# Reshaping a minibinder against adenylate kinase

The target, adenylate kinase from Candidatus Wolfebacteria: MIAIIIYGPPGAGKGTQAQLLADKLNLIHFDTGRYIRDLIYNSKLKNDKIILQERKLNESGQLNTPSWVFKIISDKINEIDRLKKSVVLSGSPRTMIEAFGDKNKKGLPAGRQGLFEILEKNYGKKNIYIFVLNLSEKESVERNSRRLICSQCRLPVLAKVLKSQNFEIKNCLFCGGKLIKRFDDAKKEIIARRFKEYQNQTVPIVKELEKRKYKVIKINAASMPFQIHQKIISWLTPLEV

The starting design, a 73-residue helical minibinder: MTAADLVAELKKQGYRVAELFVAKFVKIHGDGFVDRVARVLTGTDKGYADLSESEKEEVAKEAMVILAEYMPR

In silico complex, binder last:
């Protein structure tokens, strides 16, 4: 059983690569942000006092309670391990504190532990793989600023078609709907800021993981998405876990 | 091309794709999804069945990427 972390800047395709791995290797694709949203909007938990409190925090734009977040993530990883399932996380943990904890955090035992401590306990250090999708800031901005989706069917425009520029694409090639830019991808300044946040908050995690002797593999993300996927798989196939 | 044909091809390539998810995806986006990917990638009016084996493999790979992007994260 293995645990995989996929890191990379905006536009590197972390979520796509995580899902391709999940589909190929029968992993659980665990997105912590999505999991939090699924819990706080679960109709079966509508009357839970803690869920109602965390929903209110989330809807007001405030951070969810750190001890609660650590507990639900830890419980979920323990559940996945009890089911004898492997896991892939995309872009999480995002900060040093999320990754390795904070020993000085008072009154919050969960705040002293980080996600990698939980992963080591459940999977073993030798069974944790970190893939870092390398993409330049220029390419990150260009990819995100050019992303188009169909307003009707919501499918993306294929990256191969965007590069070819053999003809001007005005409508979705799947359903004929009008093409629109994704809201958050439309502004180059926002994309550049997210890239800087990745460099300042997430890249230090990679450096610390290398120092701690984790398996950190750097993958050039300038290739087409399926080629990136095949490179990742080639690292995993000989390592049968 | 049908949802069953897409599922069969993905399984042949070793992907564990939920049949119900693919069926729902094809119902929303149309039965000709793979044929549309074929036409987009080749720049022709050829459907999936008219492609060489190498071209069919490329179309299936791109279809897998689209499915991975569409799935909830």
């Amino acid at each position: 059983m293995i645990a995989i972390i996929i890191y990379g800047p905006p536009g590197a395709g972390k979520g796509t690569q995580a899902q391709l791995l999940a589909d190929k290797l029968n992993l659980i694709h665990f997105d912590t942000g999505r999991y939090i949203r699924d819990l706080i909007y679960n109709s079966k938990l509508k009357n839970d006092k803690i869920i109602l409190q965390e929903r209110k925090l989330n809807e007001s734009g405030q951070l969810n309670t750190p001890s609660w977040v650590f507990k639900i993530i830890s419980d979920k990883i323990n559940e996945i391990d009890r089911l004898k399932k492997s896991v892939v996380l995309s872009g999480s943990p995002r900060t040093m504190i999320e990754a390795f904890g904070d020993k000085n955090k008072k009154g919050l035992p969960a705040g002293r532990q980080g996600l990698f401590e939980i992963l080591e306990k459940n999977y073993g250090k030798k069974n944790i793989y970190i893939f870092v999708l390398n993409l330049s800031e220029k390419e990150s901005v260009e990819r995100n600023s050019r992303r188009l989706i169909c307003s009707q069917c919501r499918l993306p425009v294929l990256a191969k078609v965007l590069k070819s520029q053999n003809f001007e694409i005005k409508n979705c090639l799947f359903c004929g709907g009008k093409l629109i830019k994704r809201f958050d991808d439309a502004k180059k300044e926002i994309i550049a800021r997210r890239f800087k946040e990745y460099q300042n908050q997430t890249v230090p995690i990679v450096k610390e993981l290398e120092k701690r002797k984790y398996k950190v593999i750097k993958i050039n993300a300038a290739s087409m998405p399926f080629q990136i996927h095949q490179k990742i798989i080639s690292w995993l196939t000989p390592l049968e876990v | 091309m049908t949802a069953a044909d897409l599922v069969a091809e993905l399984k042949k390539q070793g992907y564990r794709v939920a049949e119900l998810f693919v069926a729902k995806f094809v119902k929303i986006h149309g039965d000709g999804f793979v044929d549309r990917v074929a036409r987009v990638l080749t720049g022709t009016d050829k459907g999936y069945a008219d492609l060489s084996e190498s071209e069919k493999e490329e179309v299936a790979k791109e279809a897998m990427v689209i499915l991975a992007e569409y799935m909830p994260r």

The site had two main parts. One was a helical surface formed by the target's Q19, L20, D23, K24, F226 and H229. The other was a loop region presenting the hydrophobic L155, L158, L173 and F174.

All structures and binding outcomes here come from computation, not experiment. Each mutant was built on the running best and compared with it, and changes always name binder residues.

## Mutant 1: Y15->L, K61->R, M64->Y

Here's what these changes did: they lowered predicted affinity. Y15, in a loop, had hydrogen-bonded to the target's H229, while K61 and M64 in helix 4 lay against target F226. Leucine cannot make that bond, and the larger neighbours may have crowded F226, but the mutant could not be placed reliably.

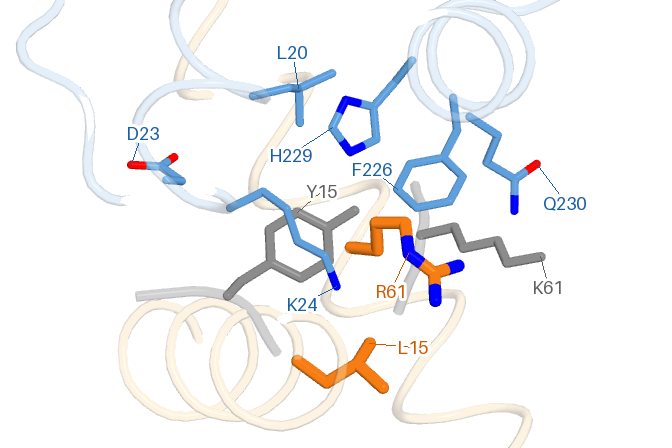
Y15->L and K61->R overlaid on the earlier pose near target F226 and H229, with old side chains gray, new ones orange and target residues blue. Throughout, dashed lines are the polar contacts of just the one model drawn; the description keeps to bonds found in a majority of the models.

## Mutant 2: R16->K, V17->K, G43->K

In a word, the prediction was better, and by a lot. In helix 2, position 16 lost its contacts with target D23 and N26, but the previously idle position 17 hydrogen-bonded to N26, despite the like charge of target K85 nearby. Loop residue K43 reached target F167, which glycine had not, plausibly using its long aliphatic stem. Binder F25 also moved from target L155 to F174. All three changes were carried forward, with the credit undivided.

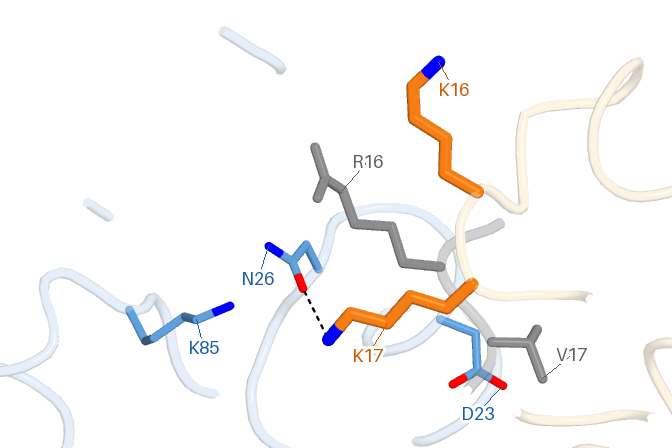
R16->K and V17->K beside target D23, N26 and K85.

## Mutant 3: K61->I, I66->V, Y70->K

With these changes in place, predicted binding fell sharply. In helix 4, K61 had touched target F226, I66 had met L158 and F174, and Y70 had covered the same loop region while hydrogen-bonding to the P156 backbone. No dependable complex emerged, perhaps because valine and lysine offered that greasy patch less cover.

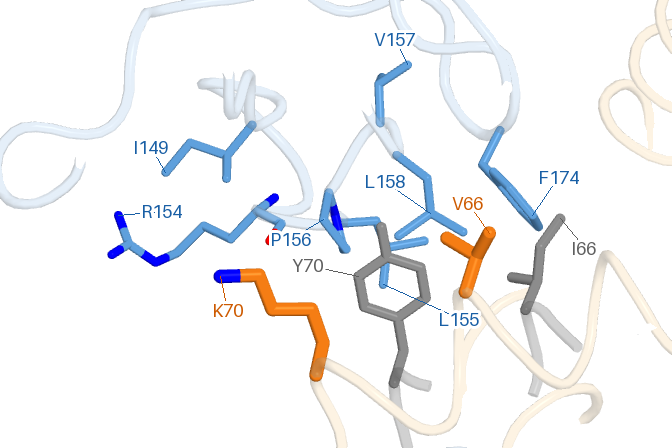
Y70->K and I66->V near target L155, P156, L158 and F174.

## Mutant 4: Q13->E, K61->E, E69->H

This one was probably far looser than the running best, going by the model. Q13 in helix 1 had made a backbone hydrogen bond to target K24, and E69 in helix 4 had bonded to target T16. The charge reversal at 61 sat beside target F226. With the binding mode unresolved, the contacts could not identify a cause.

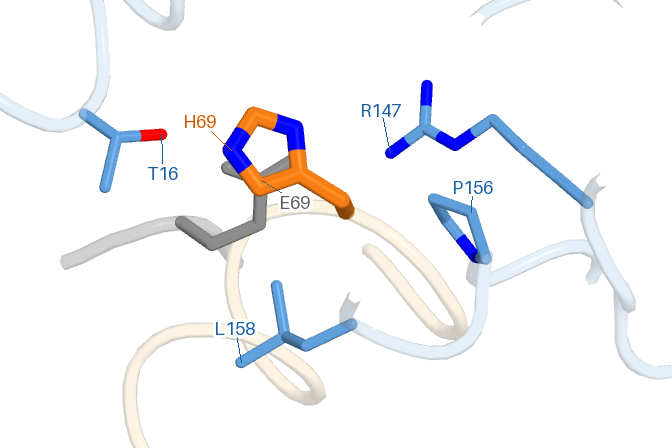
E69->H overlaid on the earlier pose near target T16 and L158.

## Mutant 5: Y15->N, K43->V, K61->V

This mutant was predicted to bind much more weakly than the running best. Y15 had spanned the target's D23, K24, F226 and H229, while the lysines reached F167 and F226. Every replacement was shorter, so lost reach is a reasonable guess, though the placement was too uncertain to check.

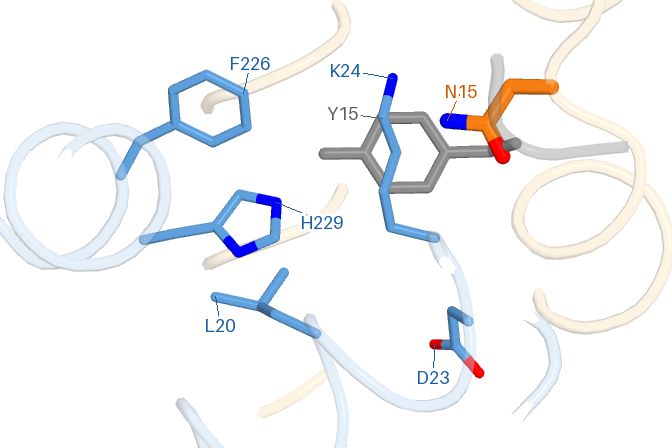
Y15->N overlaid on the earlier pose near target D23, K24, F226 and H229.

## Mutant 6: L41->D, K43->L, V65->I

Of the two designs, the running best was the better predicted binder by far. L41 in helix 3 had only grazed target K160, K43 had met F167, and V65 in helix 4 had nestled against P225 and F226. Aspartate might seem a natural partner for K160, but no trustworthy structure supported that pairing.

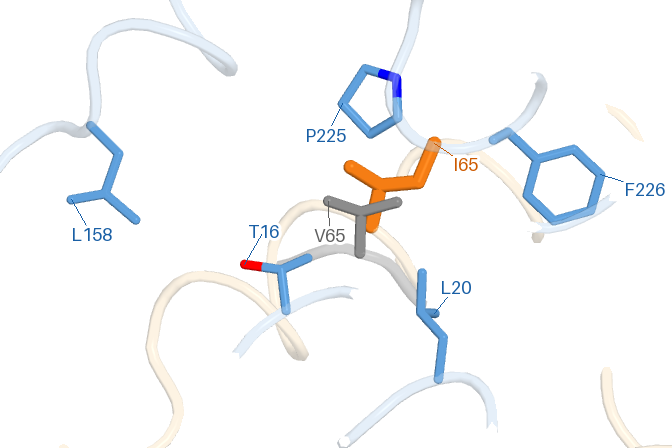
V65->I beside target P225 and F226.

## Mutant 7: H29->S, R36->L, I66->F

These changes greatly lowered predicted affinity. The binder's H29 in helix 2 and I66 had both touched target F174, and R36 in helix 3 had hydrogen-bonded to the backbone of L173 and F174. Leucine's side chain cannot donate those bonds, which may help explain why the model found no convincing fit.

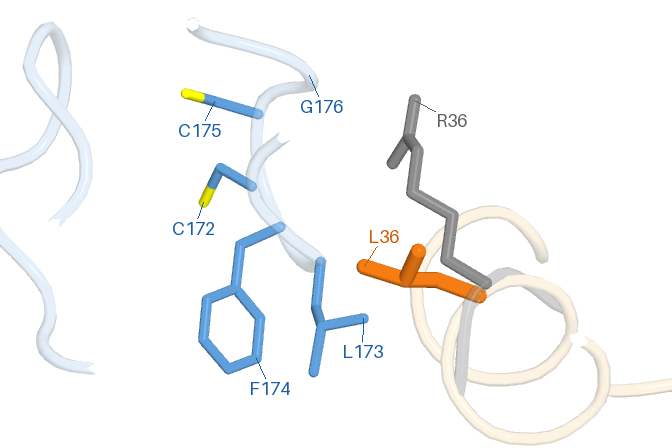
R36->L overlaid on the earlier pose near target L173 and F174.

## Mutant 8: Y15->K, R36->Q, R73->A

The computed verdict was worse, by a wide margin. Y15 had bonded to target H229, R36 to the loop backbone, and the terminal R73 to target Q19 and H29. Glutamine can donate hydrogen bonds but lacks arginine's reach and charge. Disturbing these scattered anchors together may be why the docking became uncertain.

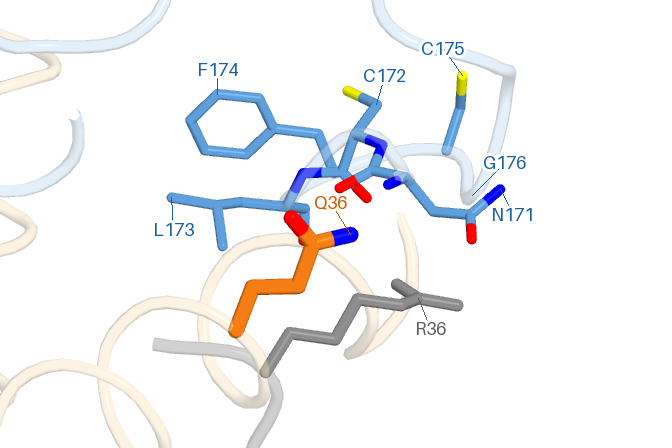
R36->Q overlaid on the earlier pose near target C172, L173 and F174.

## Mutant 9: K43->G, E62->L, A68->I

With this trio, modelled binding dropped steeply. Restoring glycine at 43 removed its contact with target F167. In helix 4, L62 gave up a salt bridge to target K160, although binder E69 picked one up. I68 met the same target residues as alanine, Q19 and L20, so its bulk found no new partners. Binder V65 also lost target F226.

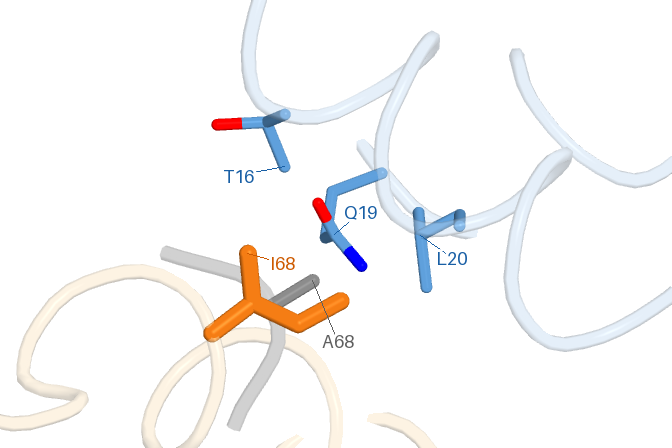
A68->I beside target T16, Q19 and L20.

## Mutant 10: E58->Q, E62->Q, P72->A

This mutant was flagged as probably tighter than the running best. All three changes lay in helix 4. Position 58 had no lasting target contact before or after, and Q62 traded the salt bridge to target K160 for light contact with V161, M224 and F226. Proline 72 had only brushed target R34, whereas A72 rested against G15 and made a backbone hydrogen bond to R34. Removing proline's ring may have let the helix end settle, though no mutant isolated that effect. All three were carried forward.

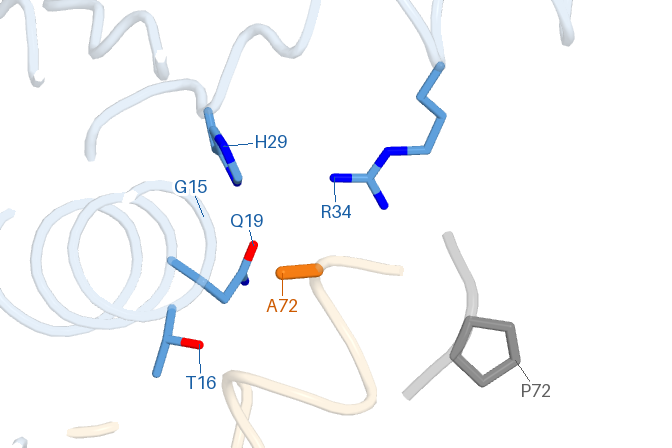
P72->A near target G15 and R34, with the old binder overlaid on the new pose.

## Mutant 11: A18->I, F25->E, K61->I

This design was expected to bind far more weakly than the running best. In helix 2, the A18 backbone had bonded to target D23 and F25 had met F174, while K61 touched F226. The complex was poorly defined, but swapping an aromatic partner of F174 for a carboxylate was a plausible cost.

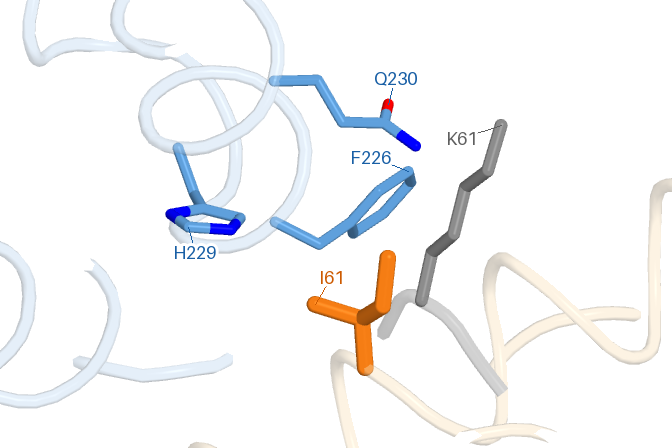
K61->I beside target F226, H229 and Q230.

## Mutant 12: R39->H, V65->I, Y70->K

Between this mutant and the running best, the prediction strongly preferred the running best. Position 39 in helix 3 made no stable target contact either way. I65 kept target P225 and F226 but lost V161, and K70 kept L155 but lost F174. Thinner hydrophobic contact probably contributed.

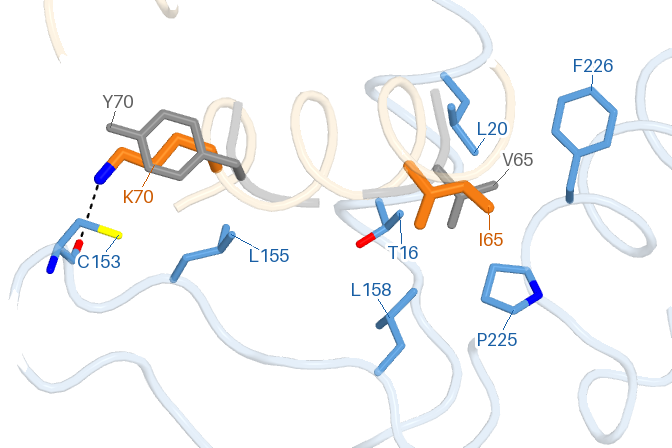
V65->I and Y70->K near target L155, P225 and F226.

## Mutant 13: F21->M, I66->E, Y70->H

Here the changes cut predicted affinity substantially. Position 21 in helix 2 went from grazing target F174 to touching D23. E66 gained hydrogen bonds to the backbone of target L158 and A159, and H70 to that of P156. However, binder K16, K17 and A18 lost the backbone bonds they had been making to target D23. That loss, or placing a charge among hydrophobic residues, may have outweighed the gains.

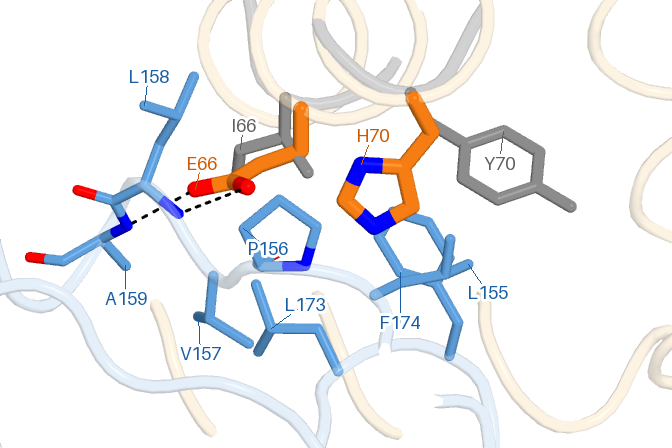
I66->E and Y70->H near target P156, L158, A159 and F174.

## Mutant 14: F25->E, R39->H, V65->I

Summed up briefly, the prediction was much worse. F25 had contacted target F174, R39 had been idle, and V65 had fitted against V161, P225 and F226. This mutant had no reliable placement, whereas mutant 12, which shared the latter two changes, did. That cast suspicion on the glutamate without proving it responsible.

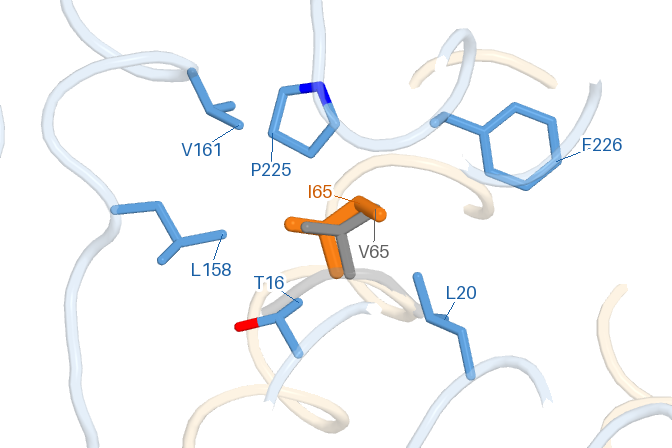
V65->I beside target V161, P225 and F226.

## Mutant 15: R36->Y, K43->R, A72->S

With these in place, computed binding fell a long way. Y36 still touched target L173 but lost arginine's hydrogen bonds to the backbone of C172, L173 and F174. R43 only skimmed target Q165, losing lysine's bond to its backbone and the F167 contact. S72 kept target G15 but not the bond to R34. Helix 2's backbone bonds to target D23 also disappeared, suggesting a wider loosening.

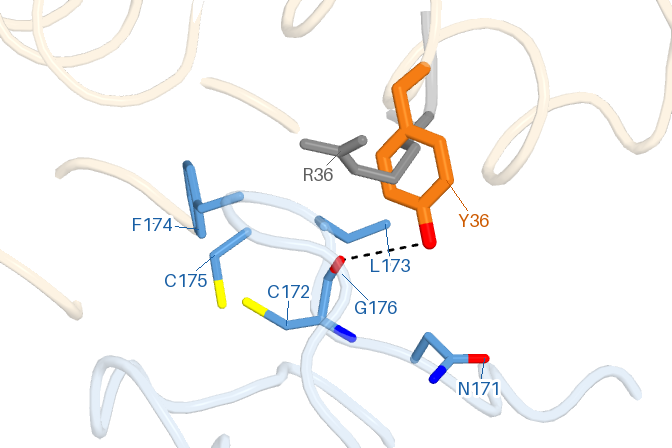
R36->Y beside target C172, L173 and F174.

## Mutant 16: K16->W, Q62->R, E69->Y

The model marked this mutant as probably much looser than the running best. K16 had bonded to target D23 through its backbone, Q62 had lightly touched V161, M224 and F226, and E69 had lain against L158. Larger side chains may have been hard to accommodate, but no credible arrangement showed how.

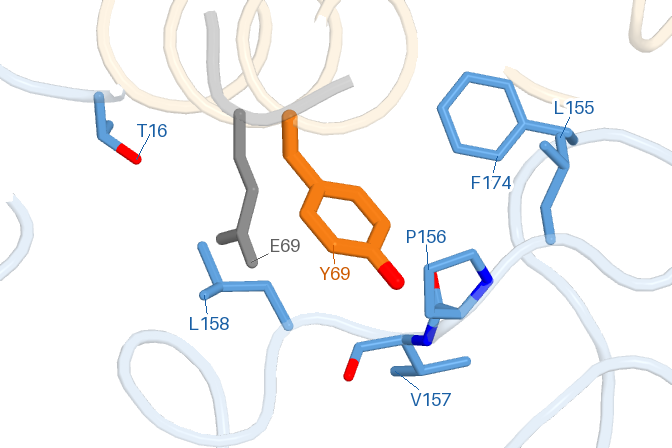
E69->Y overlaid on the earlier pose near target T16 and L158.

## Mutant 17: Y15->H, K61->W, Y70->I

This binder was predicted to hold the target far more weakly than the running best. Y15 and K61 had flanked target F226, and Y70 had covered L155 and F174. Histidine is shorter than tyrosine, tryptophan bulkier than lysine, and isoleucine not aromatic, so both halves of the interface may have suffered. The binding mode stayed unclear.

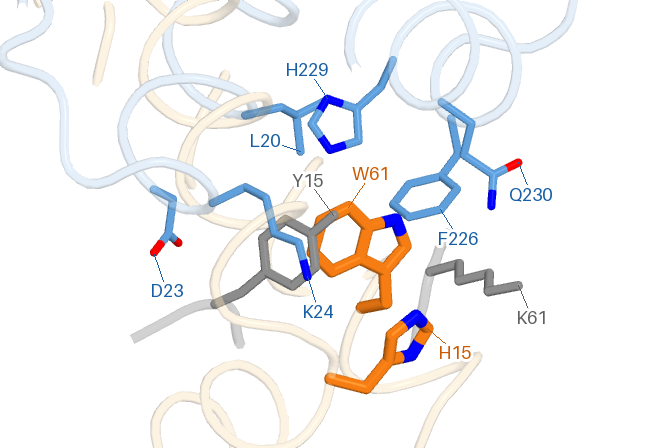
Y15->H and K61->W overlaid on the earlier pose near target F226 and H229.

## Mutant 18: K16->R, F33->Q, K43->F

Of the pair, the running best was comfortably the stronger predicted binder. K16 had bonded to target D23, F33 in helix 3 had met F174, and K43 had engaged Q165 and F167. Glutamine removed an aromatic partner for F174, a possible cost, but the complex was too uncertain to apportion blame.

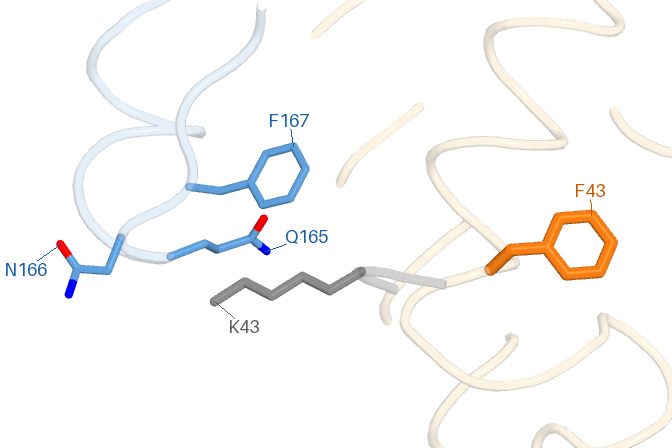
K43->F overlaid on the earlier pose near target Q165, N166 and F167.

## What this target wants from a binder

The overall best was mutant 10: MTAADLVAELKKQGYKKAELFVAKFVKIHGDGFVDRVARVLTKTDKGYADLSESEKEQVAKQAMVILAEYMAR

It combined R16->K, V17->K, G43->K, E58->Q, E62->Q and P72->A. Its interface was modelled with confidence, and its predicted binding was far stronger than the starting design's.

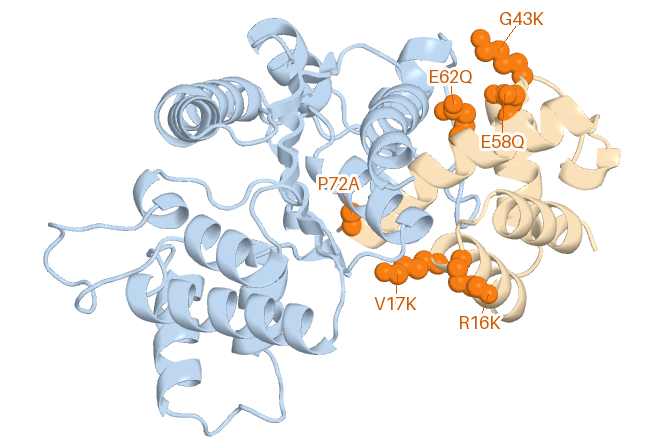
The final complex, with the target pale blue, the binder pale orange and side chains that differ from the start as orange spheres.

Because changes always came in threes, individual preferences are inferences. The predictions favor hydrophobic cover around target F174 from binder F25, F33, I66 and Y70. Beside that patch, they favor arginine at 36 to donate hydrogen bonds to the target's loop backbone, and lysine at 43 to reach Q165 and F167.

On the helical surface, they favor tyrosine at 15 for target H229, lysine at 61 and a compact valine at 65 against F226, and a backbone at 16 to 18 positioned to bond with D23. Alanine suited position 68, against target Q19 and L20, and position 72, against G15.

The predictions argue against adding charges around target F174, replacing Y15, R36 or K61, and gaining local contacts at the expense of the backbone bonds to target D23.